# Nanobody design against a DUF4242 domain protein from Rhodobacterales

Target sequence: MKHWLAIHTYSNNETKREWQSPPESGPSTDEEFIRIGTFKNAKCLQQWMGTEDFFFCHWKAETEDDIYQALKELGSDMTLQTVVYESHRFVSAYKLTGEEIAYPPFKPLSE

Starting nanobody: EVQLVESGGGLVQAGGSLRLSCVASGISDMSDFNAWYRQPPGNERDWVATIKGDYINQADSVKGRFTVSRDNAKNTLYLQMNSLEPEDTATYYCWDRDLQIWGQGTLVTVSS

Predicted starting complex, target first:
Amino acid sequence: MKHWLAIHTYSNNETKREWQSPPESGPSTDEEFIRIGTFKNAKCLQQWMGTEDFFFCHWKAETEDDIYQALKELGSDMTLQTVVYESHRFVSAYKLTGEEIAYPPFKPLSE
Amino acid sequence: EVQLVESGGGLVQAGGSLRLSCVASGISDMSDFNAWYRQPPGNERDWVATIKGDYINQADSVKGRFTVSRDNAKNTLYLQMNSLEPEDTATYYCWDRDLQIWGQGTLVTVSS
């Protein structure tokens, strides 16, 4: 499984308000939130939400299409525009493994 | 305690139709965020369709054939299945995201 950074951009003010507001019913804890973000081929491991017009998620999945499928199941693909980037190195103070740090393959700067 | 109960499964010939229902039993109403999943014999559970408020999305394999809907007055989620194929044979489950509960499932068998 690979690590991915997803950038989620709200479709409009109404969807932004919905995403940034607590639901009347539904998950209220981090455990419940992560459970809902767990799918057959993809798992949301972390989310970073601020006040901007976008937020970030850390996904674990084999392919980017696995992430887009998860978003379809959540109904999120209609309220968010999502771009994903593969991350070859994952290091977190919350999950220390003792494994050597990974290095991405070199790519020259884009022109 | 709240439970989701599916009904409407059965044996149907290919090309036929079925309408599945899912109702919440107990004191809580179903939320506005529901989905249908299915588990073919000997396989893992697959996503079929999601409904959240007015938003509807469905798996490519069932587009144009299956329709998810909800009747809030009856607290019931529906799955209308048309043009059924043998590959649609599975146990169908309803799911409520906000309550985080699954139904027990209803078996649909599509004969060729």

Residues are numbered sequentially along each chain, not by an antibody scheme. The site spanned the target's helical stretch around K72, E73 and L74, the acidic patch at E14 and E18, the P23–P27 loop, and the segment around I36. At the start, the binder's CDR2 lay along the K72–M78 stretch, CDR1 touched L74, and CDR3 reached I36 and the loop. Binder framework residues Y37 and W47 met target E73, while binder E44 and D46 paired with target K40.

Every structure and every effect on binding described here came from a computational model, and none was measured.

## The CDR2 and CDR3 sides of the site

The first candidate carried D54R, at a CDR2 aspartate with no stable contact to the target. With this edit, predicted binding came out much stronger than for the starting design. R54 formed salt bridges with target E14 and E18, and binder Y55 gained a hydrogen bond to E18, although binder K52 lost its pairing there. Replacing a negative charge with a long, positive side chain beside an acidic patch probably explained the gain. The edit was kept.

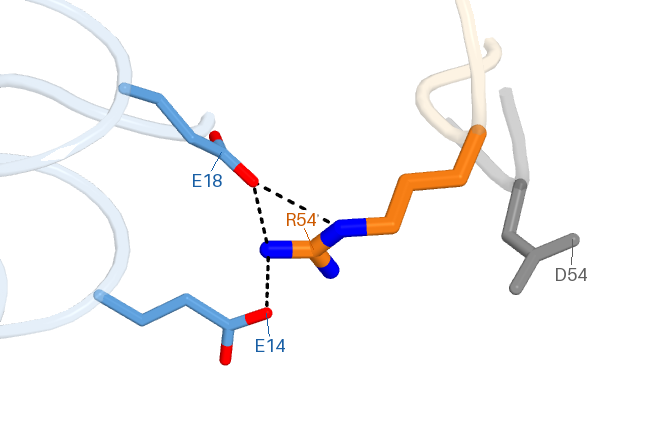
D54R beside target E14 and E18, with the old side chain in gray, the new one in orange and target residues in blue. Here and below, any dashes link polar atoms that lie close in one sampled model; the text follows the consensus of the predictions, so the two can differ.

R97Y replaced a CDR3 arginine that lay against target I36 and F39 and hydrogen-bonded to the I36 backbone. Compared with the best design so far, it produced far looser binding in the model. Y97 still touched I36 but turned toward S25, G26 and P27, giving up F39. The rigid ring apparently could not follow the arginine's path, and R97 stayed.

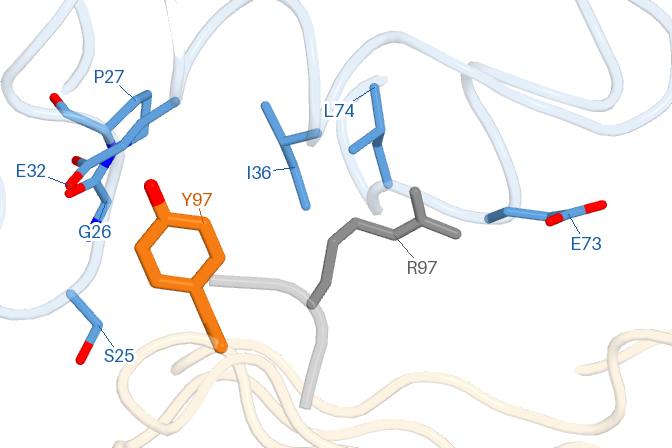
R97Y with target S25, G26, P27 and I36 among the residues drawn.

D29Q/F33L/K52R changed three binder residues: D29 had no lasting contact, F33 rested on target L74, and K52 only grazed L74. Relative to the best design so far, the set made the nanobody a better predicted binder. Q29 brushed target E24, L33 kept the L74 contact, and R52 lay against W19 while hydrogen-bonding to S76 and the L74 backbone. Arginine's broad, donor-rich tip offered a plausible explanation, but no edit was isolated. All three were carried forward.

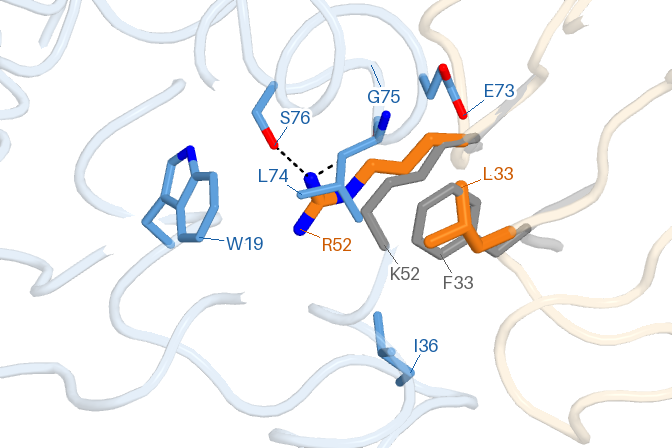
K52R and F33L near target W19, L74, G75 and S76.

## The CDR1 contact with target L74

L33V shortened the binder leucine that sat against target L74. With it, modelled binding came out weaker than for the best design so far. V33 hardly reached L74, and binder R54 lost its salt bridge to target E14. Valine was probably too short for this hydrophobic contact, so leucine was retained.

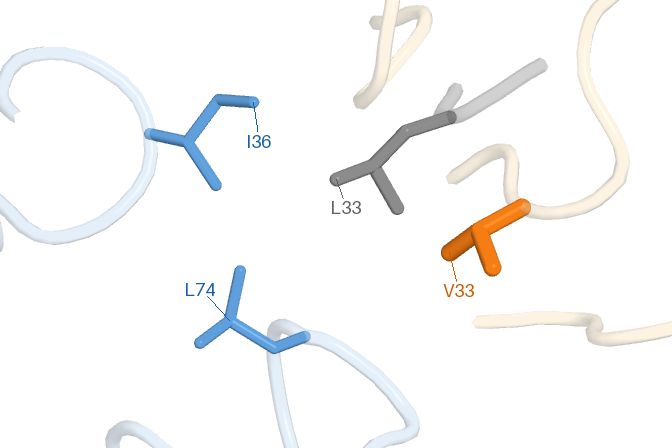
L33V with target I36 and L74.

L33I/R52Y altered the same leucine along with the binder arginine that engaged target W19, L74 and S76. The pair produced much looser predicted binding than the best design so far and was dropped. The model found no reliable placement for the complex, so contacts could not explain the result or divide it between the edits.

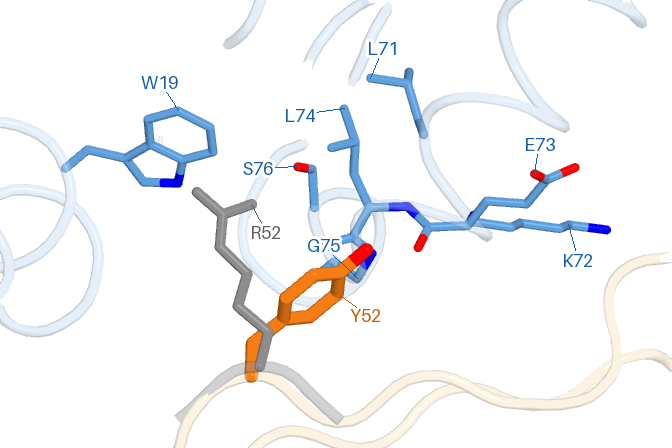
R52Y laid onto the earlier design's pose, near target W19 and L71–S76.

L33P put proline in place of the leucine touching target L74. It made the nanobody a poorer binder in the prediction, and was not kept. P33 held no stable contact, and binder Y37 lost its packing against target E73. Like valine, proline probably lacked the reach, and it may also have constrained the CDR1 backbone.

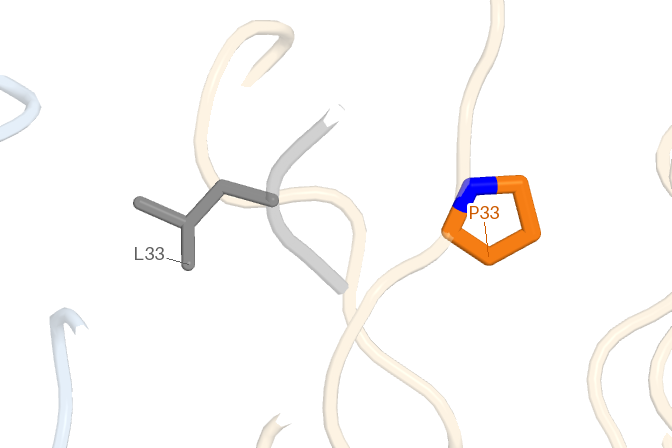
L33P, with the old binder laid onto the new pose and no target residue close enough to draw.

## Around the target's P23–P27 loop and R35

D98V changed a CDR3 aspartate that rested against target G26. With it, computed binding came out stronger than for the best design so far. V98 touched P27 and I36 as well as G26, and binder D32 now met target S25 backbone to backbone. A small hydrophobic side chain likely suited this nonpolar surface better than a carboxylate, which is costly to strip of water. V98 was adopted.

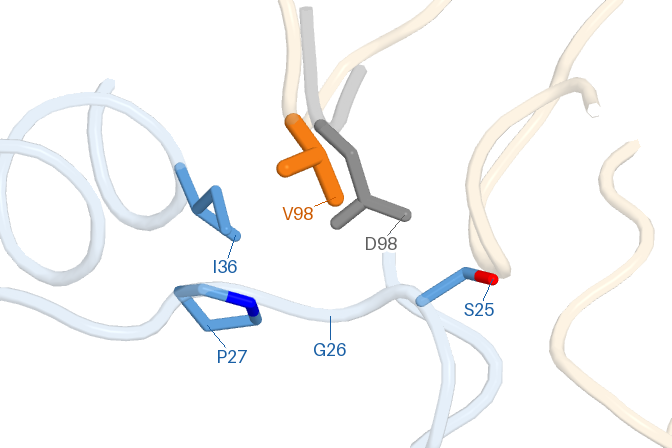
D98V against target S25, G26, P27 and I36.

In S28T/I56K/Q100D, binder S28 had no regular contact, I56 skimmed target M78, and Q100 lay against target R35. The combination produced about the same predicted binding as the best design so far, which stayed in place. T28 and K56 remained as peripheral as their predecessors. D100 added a salt bridge to R35, but an exposed ion pair may gain little over the same charges in water.

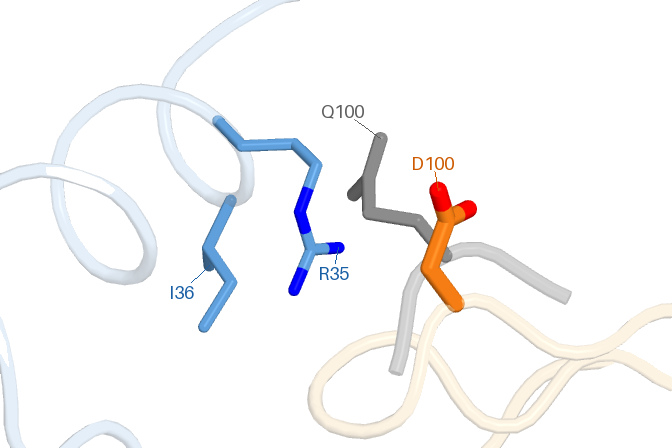
Q100D beside target R35 and I36.

D32Y/Q100D edited the CDR1 aspartate that touched target S25 and hydrogen-bonded to it through the backbone, together with the glutamine on R35. The pair left the nanobody a roughly equivalent binder in the model and was not taken up. Y32 lay against target P23 and G26 without the backbone bond, and D100 again paired with R35. Gains and losses may have cancelled.

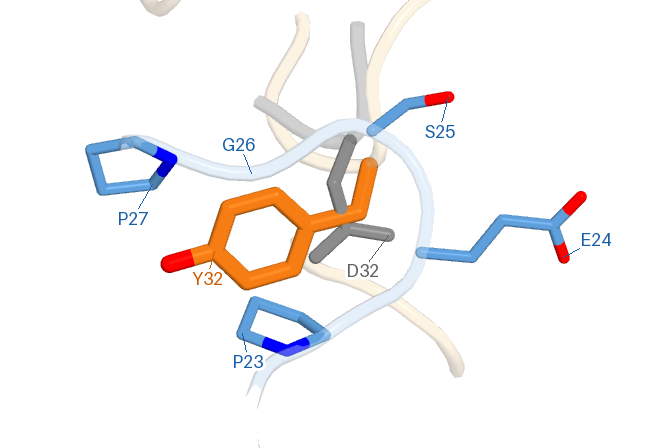
D32Y along the target's P23–P27 loop.

G53N/Q100D combined a change at a CDR2 glycine, which had no consistent contact, with the same replacement of the glutamine on target R35. Predicted binding came out about equal to the best design so far, and neither edit was kept. N53 only brushed target E18, while binder R52 shifted from W19 and S76 toward G75 and T79. The D100 salt bridge formed once more without a net benefit.

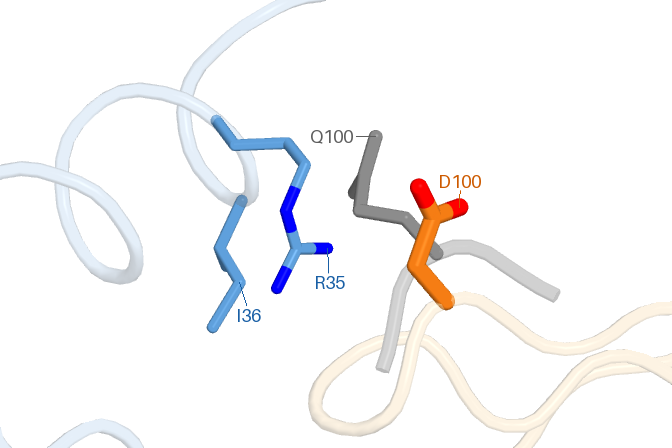
Q100D with target R35 and I36.

D32Y/I56K replaced the binder aspartate at target S25 and the isoleucine at the edge of target M78. Compared with the best design so far, it produced tighter modelled binding, and both edits were carried forward. Y32 covered P23 and G26, this time preserving the backbone hydrogen bond to S25, while K56 still only skimmed M78. An aromatic ring suits proline and glycine surfaces, which made Y32 the likelier contributor. Each edit had appeared in an earlier neutral candidate, however, and neither was tested alone here.

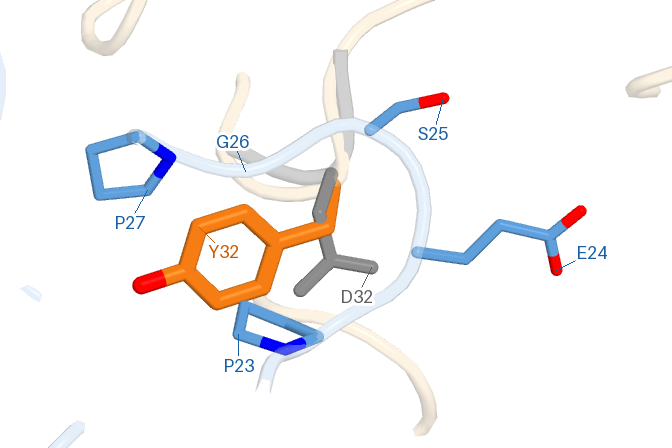
D32Y beside target P23, E24, S25, G26 and P27.

Y32F removed the hydroxyl from the binder ring that covered target P23 and G26. It made the nanobody an essentially equivalent predicted binder, and Y32 stayed. F32 kept the same contacts, including the backbone bond to S25, suggesting that the hydroxyl added little.

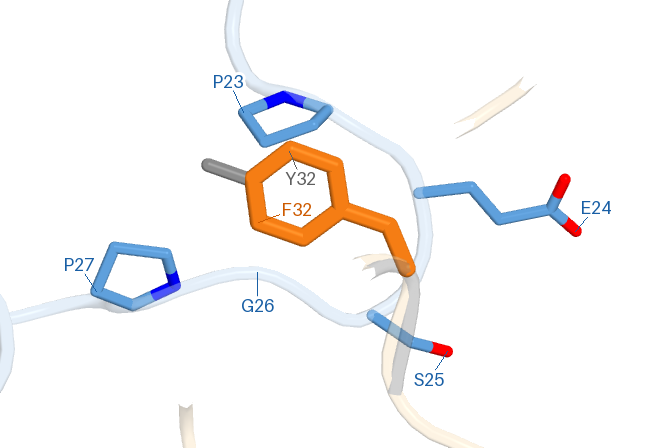
Y32F along target P23–P27.

## Positions across the CDR loops

Y32D/Y55F/R97K touched every CDR. Binder Y32 lay on the target loop, Y55 hydrogen-bonded to E18 and contacted M78 and T79, and R97 bonded to the backbones of I36 and T38. With these edits, predicted binding came out far weaker than for the best design so far, and they were discarded. D32 lost G26, F55 kept only T79, and K97 lost the bond to I36. Removing a ring, a hydroxyl and a guanidinium group could each have contributed, but their shares were unresolved.

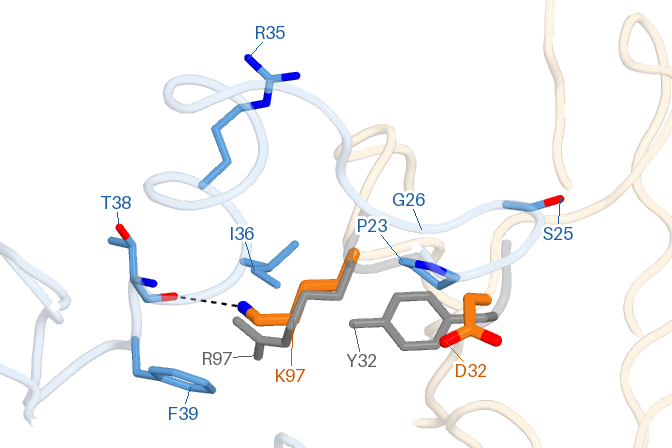
R97K and Y32D with target P23, S25, G26, I36, T38 and F39.

S31G removed a CDR1 side chain that only grazed target S25. It produced much the same computed binding as the best design so far and was not adopted. G31 grazed S25 too, so the serine side chain seemed dispensable.

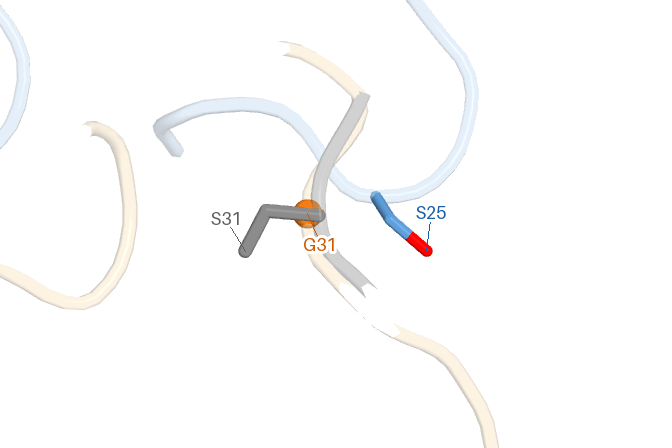
S31G next to target S25.

R52G stripped away the CDR2 side chain that lay against target W19, G75 and S76 and bonded to the L74 backbone. It made the nanobody a far poorer predicted binder, so R52 remained. G52 made no lasting contact, binder L33 came off target L74, and binder Y32 slid along the target loop. The arginine seemed to help position the wider interface, although glycine's flexibility may also have mattered.

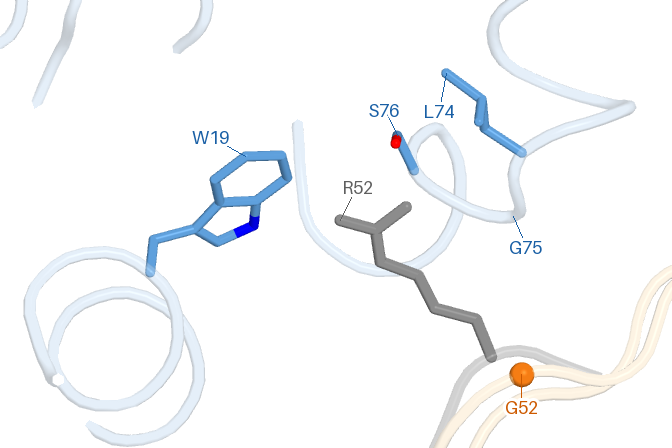
R52G with target W19, L74, G75 and S76.

R54T/R97S shortened both the binder arginine paired with target E14 and E18 and the one lying along I36, T38 and F39. Modelled binding came out weaker than for the best design so far, and both arginines were retained. T54 lost the acidic patch, and S97 scarcely reached I36. Short, neutral side chains probably could not span these gaps, though the two effects were not separated.

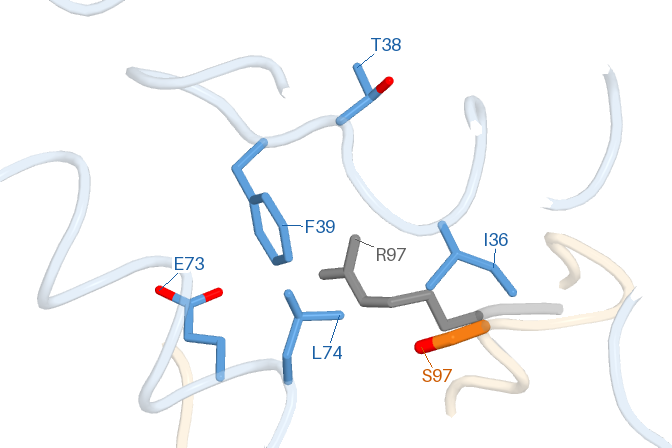
R97S near target I36, T38 and F39.

M30Y enlarged a CDR1 methionine that had only a faint contact with target S25. It produced much looser predicted binding than the best design so far and was dropped. Y30 found no stable partner, binder Y32 lost target P23 and the S25 backbone bond, and binder L33 lost target L74. The methionine may have supported the shape of CDR1 in a way the bulkier ring could not.

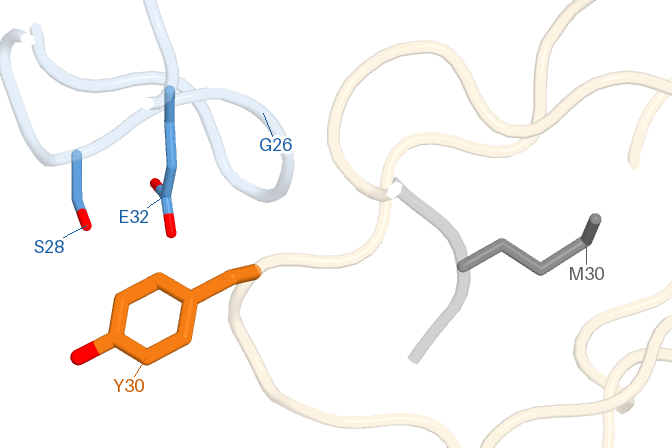
M30Y, with the old binder laid onto the new pose, near target G26, S28 and E32.

## CDR2 beside target D77 and M78

K56V replaced the binder lysine at the fringe of target M78. It left the nanobody a comparable binder in the model, and K56 stayed. V56 was equally marginal. This suggested that the lysine was unimportant, and indirectly supported Y32 as the source of the D32Y/I56K gain.

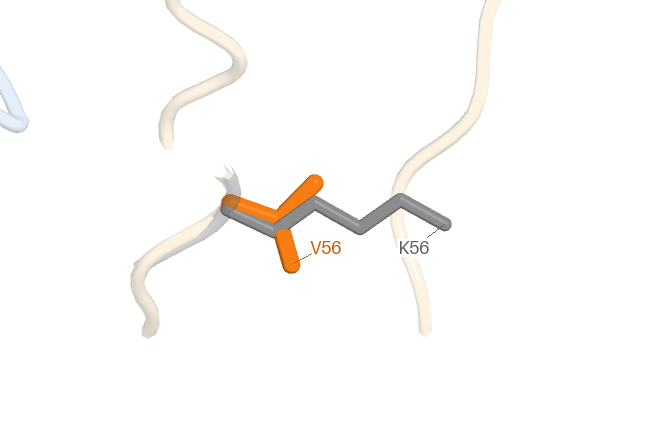
K56V, with no target residue close enough to draw.

N57D put a charge on the binder asparagine that hydrogen-bonded to target D77 and the K72 backbone and touched M78. With it, predicted binding came out about equal to the best design so far, and N57 was retained. D57 formed a salt bridge with K72 but sat close to the like-charged D77, so attraction and repulsion may have offset each other.

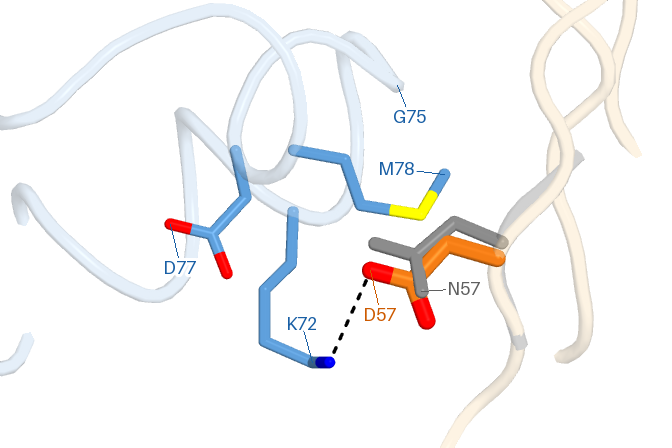
N57D among target K72, G75, D77 and M78.

## The resulting interface

The best design overall carried D29Q/D32Y/F33L/K52R/D54R/I56K/D98V. It was predicted to bind far better than the start, with a confidently modelled interface.

Final nanobody: EVQLVESGGGLVQAGGSLRLSCVASGISQMSYLNAWYRQPPGNERDWVATIRGRYKNQADSVKGRFTVSRDNAKNTLYLQMNSLEPEDTATYYCWDRVLQIWGQGTLVTVSS

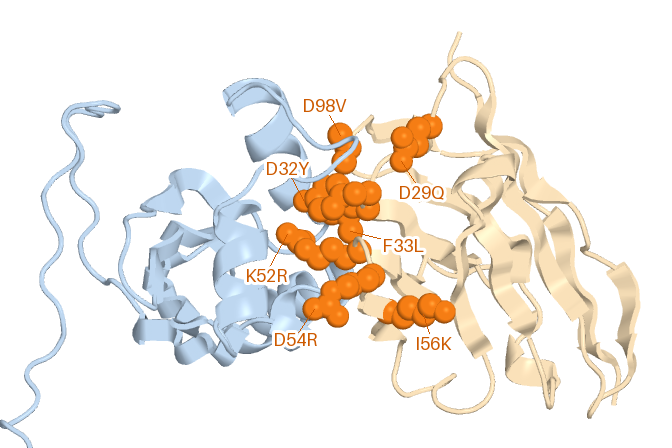
The final complex, with the target in pale blue, the binder in pale orange and side chains that differ from the start as orange spheres.

## What the target wants from a binder

The predictions favored long, positive side chains at three binder positions: R54 at the target's E14/E18 patch, R52 between W19 and the L74 backbone, and R97 along I36, T38 and F39. They favored nonpolar surface elsewhere, with a leucine at binder position 33 to reach target L74, a valine at 98 against G26 and P27, and probably an aromatic ring at 32 over P23 and G26. Binder Y55 at target E18, M78 and T79, and framework Y37 and W47 at E73, also formed part of the interface, though none was edited alone.

Binder positions 31 and 56 tolerated the changes tried, and candidates that added salt bridges through D57 or D100 brought no predicted gain. The predictions argued against aspartate at 54 or 98, valine or proline at 33, glycine at 52, and tyrosine at 97. They also disfavored tyrosine at 30, a position that hardly met the target but appeared to support the CDR1 residues that did.